Client: The target is gamma-glutamylcyclotransferase from Pseudomonadota: MIPDTIFVYGTLRRDANSDMHQLLAKYAEFVDDATYQGKLYKVDYYPGAVPSDNPNDVVVQGEVYLLHQAEVALPLLDQYEEFGPEFPDPNEFIRKKQSVLLKNGRTVTAWVYIYNHPTEGLELIESANFIQQPL

The starting minibinder is: MKRLSREEIEKLSAVEFHRYGKRIHKSRMRDVFELVREGASEEVIKEAMRKNSEFYRFLYVLRGLFFKNQ

Co-folded model of the target and the binder:
């Protein structure tokens, strides 16, 4: 069985100082830092990543976790991200398998919550790294 | 999180309502986080999550929005 992995780039990251990271950490183990070929937008207090074909884009910074209890973790994360038929259509985020590049140089397939609303008018996070020091 | 009255909810723009609903939903997820922290069973956690999604749907019904997916 290929264990489920997830790439997180926003409020789920270990340095985001959020209760949701604590939930992730209960059901998952950190694998490595990673990058995703995409663009990172500021949506509100949270970011949203979309895929990008442009190799000149600054890659989205994130972390990969191994989900050792995916049957429990994924439904919780889906509810937190408001993904699923119980949430308005179109869902703001959709969970998709995407390729990510680990810091150790390996490319892996991981679950990613992809932002699924229009990005016109949203601020691009030019560093593509959500971890900021809130004041 | 400040809870708005029905009248206040009705006055929100579509964007404001989305943000309010999302913030309320995130706030209610705090109850689920507490159950996880306390070591509640998977079934108890799943029931709490189900109640949160029912509340989320209810909020949209109050605004006159309907879920079309089923």
């Amino acid at each position: 069985m290929i264990p489920d992995t997830i790439f997180v780039y926003g409020t789920l990251r270990r340095d985001a100082n959020s209760d949701m990271h604590q939930l992730l950490a209960k059901y998952a183990e950190f694998v490595d830092d990673a990058t995703y070929q995409g663009k990172l937008y500021k949506v509100d207090y949270y970011p949203g990543a979309v895929p990008s074909d442009n190799p000149n884009d600054v890659v989205v910074q994130g972390e990969v976790y191994l989900l050792h209890q995916a049957e429990v973790a994924l439904p919780l994360l889906d509810q937190y991200e408001e993904f699923g038929p119980e949430f308005p259509d179109p869902n703001e985020f959709i969970r998709k398998k995407q390729s990510v590049l680990l810091k150790n140089g390996r490319t892996v397939t991981a679950w990613v919550y992809i932002y699924n609303h229009p990005t016109e008018g949203l601020e691009l996070i030019e560093s593509a790294n959500f971890i900021q020091q809130p004041l | 999180m400040k809870r708005l009255s029905r009248e206040e909810i009705e006055k929100l723009s579509a964007v404001e309502f989305h943000r309010y609903g999302k913030r309320i939903h995130k706030s209610r997820m705090r109850d689920v986080f507490e159950l996880v922290r306390e070591g509640a069973s998977e079934e108890v956690i799943k029931e709490a999550m189900r109640k949160n999604s029912e509340f989320y749907r209810f909020l949209y019904v109050l605004r006159g929005l309907f879920f079309k997916n089923q």

Consultant: All structures and binding outcomes here are computational estimates, and none has been measured.

Client: In the first trial, the binder gets glutamine in place of Glu42, isoleucine in place of Leu65 and histidine in place of Lys68. Is the effect on affinity positive, negative or null?

Consultant: Positive, as predicted. The starting binder has no reliable placement, whereas now Gln42 rests against target Val72 and His68 against target Asp89. Ile65 makes no lasting contact. No single mutation can take the credit, and all three enter the reference, our best design so far.

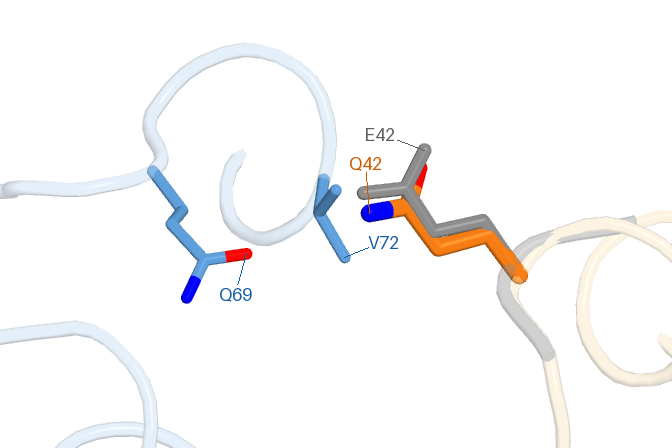
Glutamine (orange) in place of Glu42 (gray), with target Gln69 and Val72 (blue). Here and below, any dashes link polar atoms that lie close in one sampled model; the description keeps to bonds found in a majority of the models.

Client: Compared with the reference, does binding improve with leucine in place of Met29 and tyrosine in place of Phe33?

Consultant: No, predicted binding declines. In the reference's second helix, Met29 lies against target Gln79 and Tyr80, and Phe33 against target Asp19, Met20, Leu23 and Tyr80. The variant cannot be placed confidently, and either mutation could be responsible.

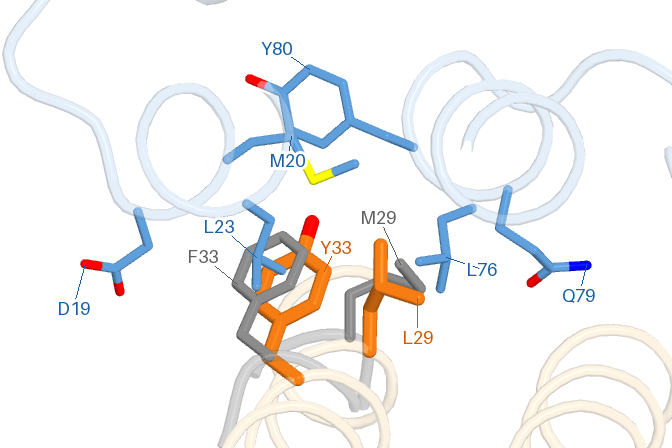
Leucine in place of Met29 and tyrosine in place of Phe33, with target Met20, Leu23, Gln79 and Tyr80.

Client: Is tyrosine in place of Lys22 likely to strengthen binding?

Consultant: No, it is predicted to weaken it. Lys22, in the second helix, touches target Tyr46 and forms salt bridges with target Glu82 and Glu92. Tyrosine lacks the positive charge, which may explain why no convincing pose emerges.

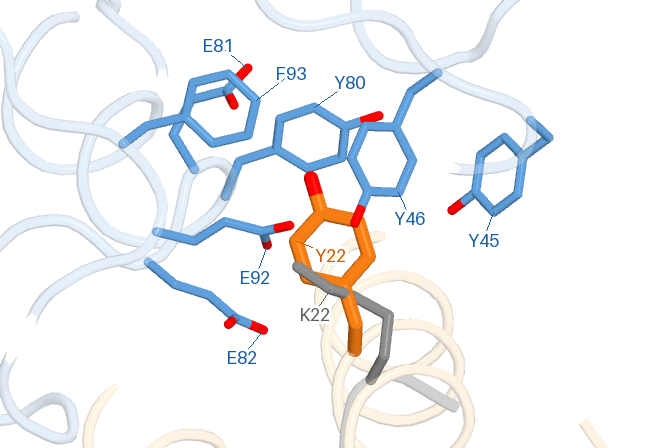
Tyrosine in place of Lys22, with target Tyr46, Glu82 and Glu92.

Client: Give a verdict on methionine in place of Arg37: tighter, looser or the same?

Consultant: Tighter, as modelled, so it joins the reference. Arg37 grazes target Gln22, while methionine grazes both Gln22 and Lys26. Removing a positive charge near that target lysine may help. Nearby, target Met20 switches partners from binder Phe33 to Met29.

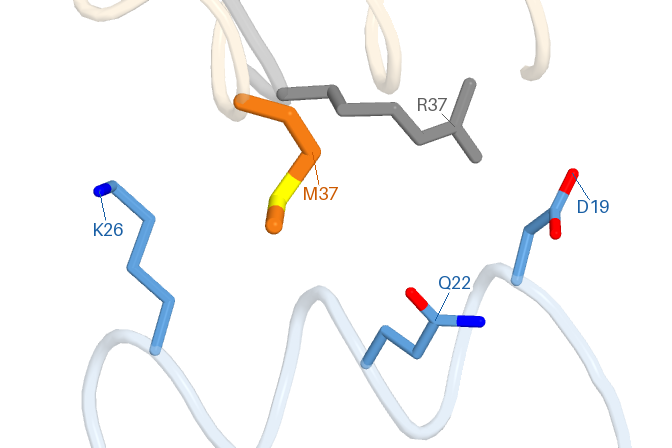
Methionine in place of Arg37, with target Gln22 and Lys26.

Client: I'm tempted to skip isoleucine in place of Asn52. Would I miss a better binder?

Consultant: No, predicted binding is about the same, and Asn52 stays. Its hydrogen bond from the third helix to target Gln79 gives way to a glancing contact. New packing elsewhere, including binder Tyr56 against target Glu82, may compensate.

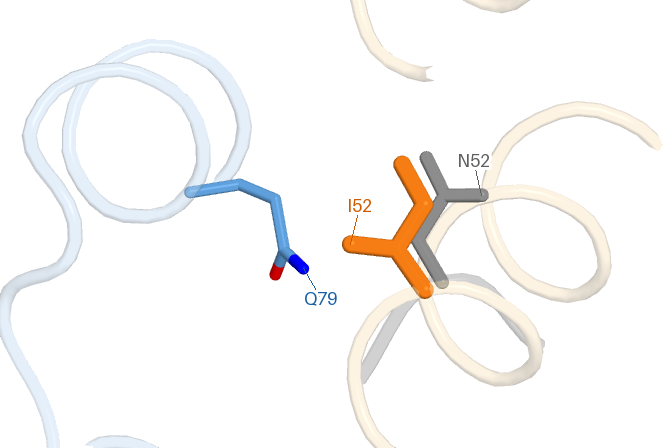
Isoleucine in place of Asn52, with target Gln79.

Client: What would you expect from arginine in place of Lys22?

Consultant: Expect weaker binding. Arginine keeps the salt bridge to target Glu92 and adds a hydrogen bond to target Tyr46, but loses target Glu82. Charge alone seems insufficient, with lysine's compact tip better placed to reach both acids.

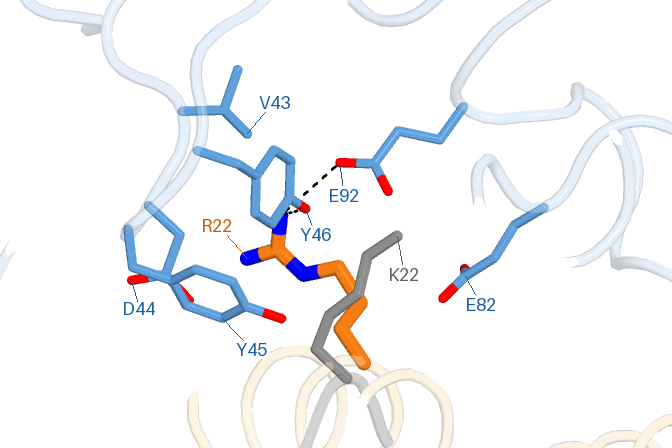
Arginine in place of Lys22, with target Tyr46, Glu82 and Glu92.

Client: Is the effect of leucine in place of Ser53 positive, negative or null?

Consultant: Roughly null, by prediction, so Ser53 stays. Leucine trades serine's hydrogen bond to target Gln79 for packing against target Phe87, while still touching target Glu86. The exchange appears about even.

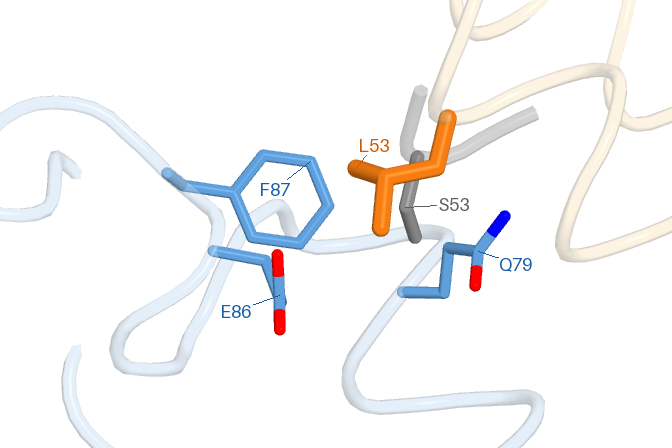
Leucine in place of Ser53, with target Gln79, Glu86 and Phe87.

Client: Does binding improve on the reference with isoleucine in place of His18, tryptophan in place of Lys26 and methionine in place of Tyr60?

Consultant: No, computed binding falls sharply. In the reference, His18 hydrogen-bonds to target Tyr46, Lys26 brushes target Tyr45, and Tyr60 rests on target Pro88. The variant has no dependable pose, and the blame cannot be apportioned.

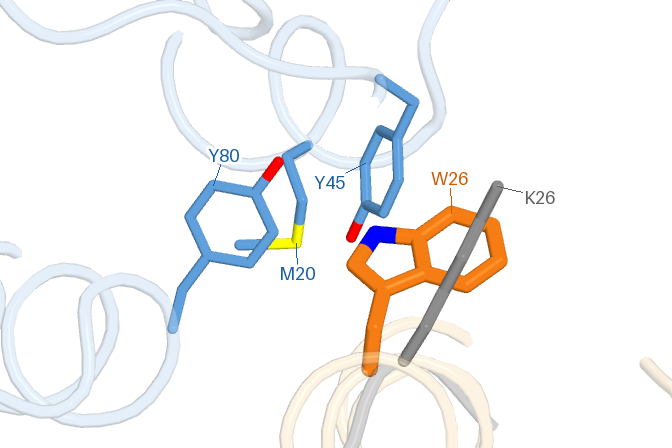
Tryptophan in place of binder Lys26, with target Met20, Tyr45 and Tyr80.

Client: Is threonine in place of Val36 likely to strengthen binding?

Consultant: No, the prediction is weaker binding. Val36 nestles among target Leu23, Lys26, Tyr27 and Leu76, and threonine loses both leucines. The two side chains are similar in size, so the hydroxyl probably suits this greasy patch poorly.

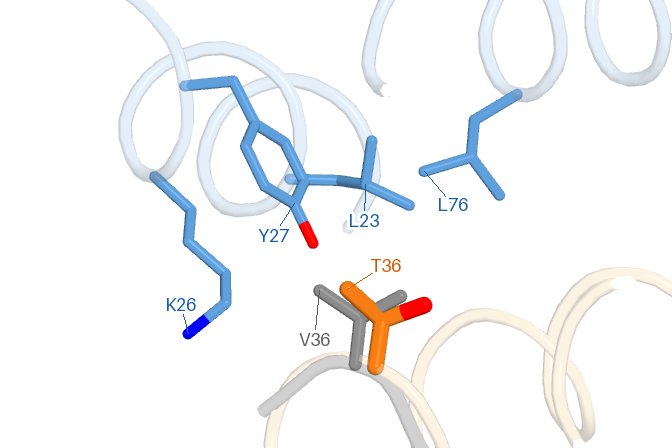
Threonine in place of Val36, with target Leu23, Lys26, Tyr27 and Leu76.

Client: Your verdict on methionine in place of Ile45: tighter, looser or the same?

Consultant: Looser, as modelled. Ile45, in the third helix, skims target Tyr27 and Leu76. Methionine also brushes target Val72, but a backbone hydrogen bond between binder Met49 and target Gln79 disappears, perhaps outweighing that small gain.

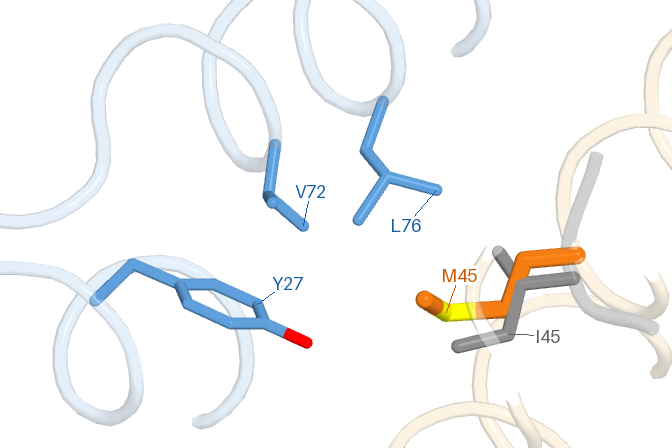
Methionine in place of Ile45, with target Tyr27, Val72 and Leu76.

Client: Would skipping lysine in place of Phe33 mean missing a better binder?

Consultant: Yes, predicted binding is far stronger, and this becomes the reference. Lysine preserves the packing against target Asp19 and Leu23 and adds target Met20. Its charged tip forms a salt bridge with Asp19 and a hydrogen bond with target Gln22. A flexible chain may suit this partly polar surface better than a ring.

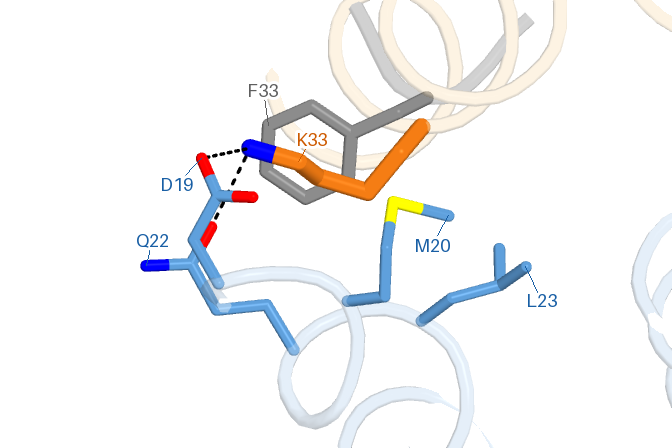
Lysine in place of Phe33, with target Asp19, Met20, Gln22 and Leu23.

Client: What would you expect from leucine in place of Asn52?

Consultant: Expect weaker binding. The hydrogen bond to target Gln79 goes, and binder Met49 loses touch with target Pro75. Isoleucine gives up the same bond without a clear penalty, so leucine's shape or the changed reference may matter.

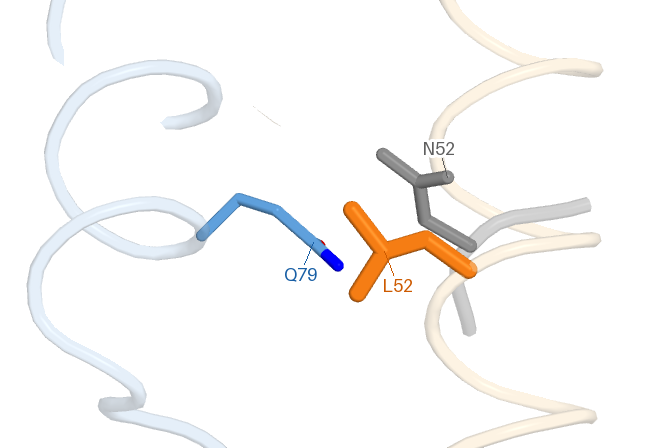
Leucine in place of Asn52, with target Gln79.

Client: Take methionine in place of both Arg30 and Lys33. Is the effect positive, negative or null?

Consultant: Negative, by prediction. Both methionines lie against target Asp19 and Met20, but both salt bridges to Asp19 vanish, along with the hydrogen bond to target Gln22. Leaving that acid without a positive partner is a plausible cost, though the mutations are not separated.

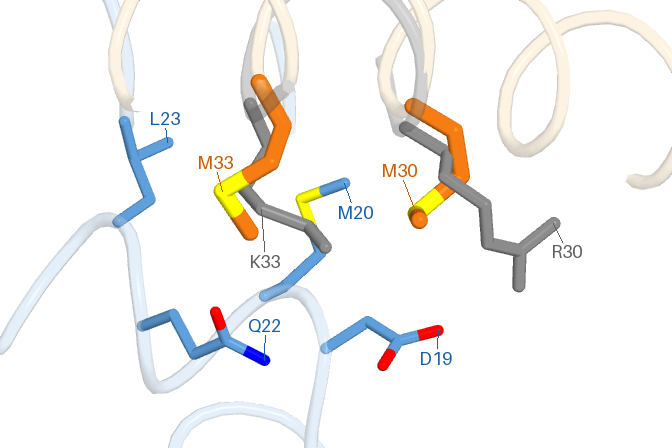
Methionine in place of Arg30 and Lys33, with target Asp19, Met20 and Gln22.

Client: Does binding improve on the reference with asparagine in place of His25 and glutamate in place of Lys33?

Consultant: No, predicted binding declines steeply. Asparagine keeps histidine's hydrogen bond to the target Gln79 backbone and adds one to target Glu82, but loses packing against target Gln79 and Phe87. Glutamate makes only faint contacts and puts a negative charge near target Asp19. Either or both could hurt.

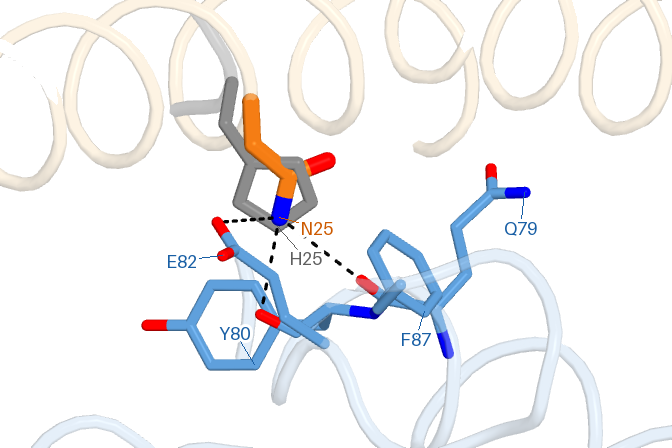
Asparagine in place of His25, with target Gln79, Glu82 and Phe87.

Client: Are arginine in place of Glu34 and methionine in place of Tyr56 likely to strengthen binding?

Consultant: Yes, that is the prediction, and both enter the reference. Neither new side chain holds a steady target contact. Glu34's likely repulsion of target Asp19 disappears, as does Tyr56's packing against target Phe87, while binder Tyr60 gains a hydrogen bond to target Glu82. Charge relief or that new bond may explain the gain.

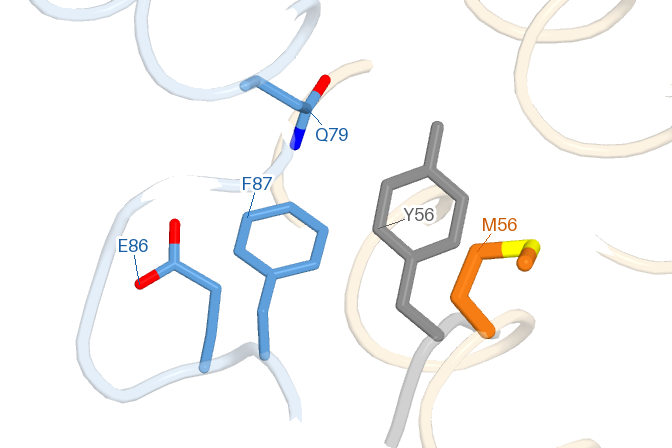
Methionine in place of Tyr56, with target Gln79, Glu86 and Phe87.

Client: Your verdict on glutamine in place of Tyr60: tighter, looser or the same?

Consultant: Far looser, as modelled. Glutamine still meets target Pro88 but loses the hydrogen bond to target Glu82. Binder His25 and Asn52 also lose contacts with target Gln79, suggesting that tyrosine helps seat the wider interface.

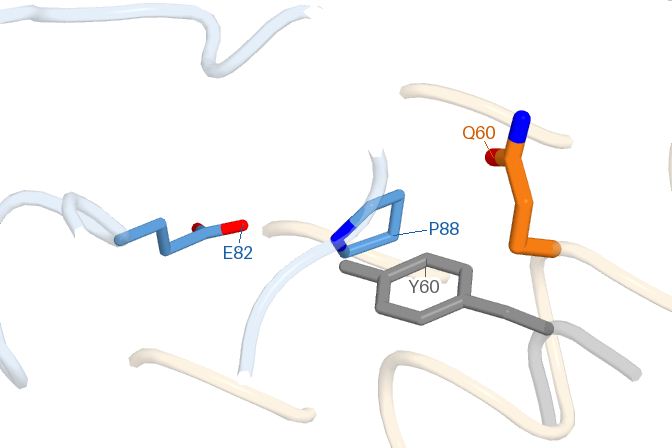
Glutamine in place of Tyr60, with target Glu82 and Pro88.

Client: Would skipping leucine in place of Lys33 mean missing a better binder?

Consultant: No, computed binding is about the same, so Lys33 stays. Leucine covers target Asp19, Met20, Gln22 and Leu23 without lysine's polar bonds. Those seem dispensable in this reference, which has Arg30 and Arg34, so lysine's earlier gain may partly reflect removing the bulky ring.

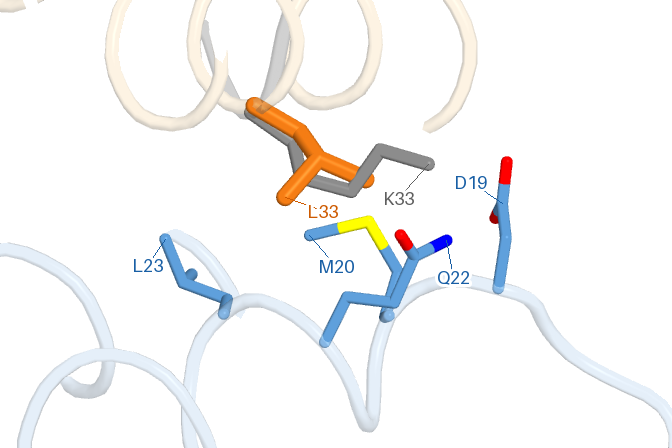
Leucine in place of Lys33, with target Asp19, Met20, Gln22 and Leu23.

Client: Which design is best overall?

Consultant: The one carrying Lys33, Arg34, Met37, Gln42, Met56, Ile65 and His68. It has a confidently modelled interface and is predicted to bind far better than the start: MKRLSREEIEKLSAVEFHRYGKRIHKSRMRDVKRLVMEGASQEVIKEAMRKNSEFMRFLYVLRGIFFHNQ

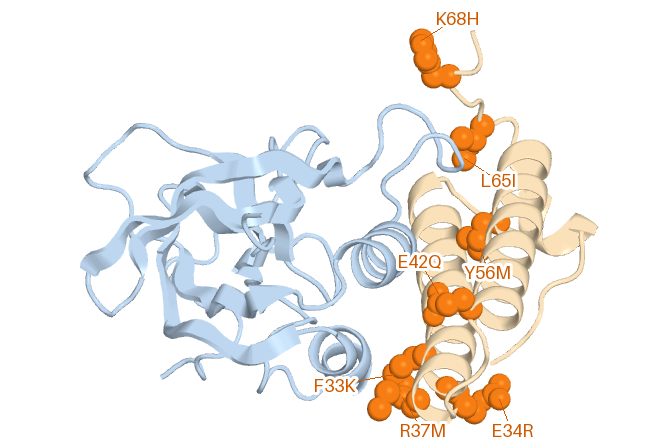
The final complex, with the target pale blue, the binder pale orange and side chains that differ from the start as orange spheres.

Client: What does this target want from a binder?

Consultant: The predictions favor a second helix that answers the target's acids: Lys22 for target Glu82 and Glu92, and positive charge such as Arg30 near target Asp19. Binder position 33 takes lysine or leucine. Hydrophobic Val36 suits target Leu23 and Leu76, with methionine preferred to arginine next door. In the third helix, Tyr60 offers a ring and a hydroxyl to target Pro88 and Glu82. Binder His25, Met29 and Met49 surround target Gln79, though none is tested alone.

They argue against tyrosine or arginine at binder position 22, threonine at 36, methionine at 45, leucine at 52 and glutamine at 60. An aromatic ring at 33 also looks unfavorable, as, less certainly, do acidic side chains near target Asp19.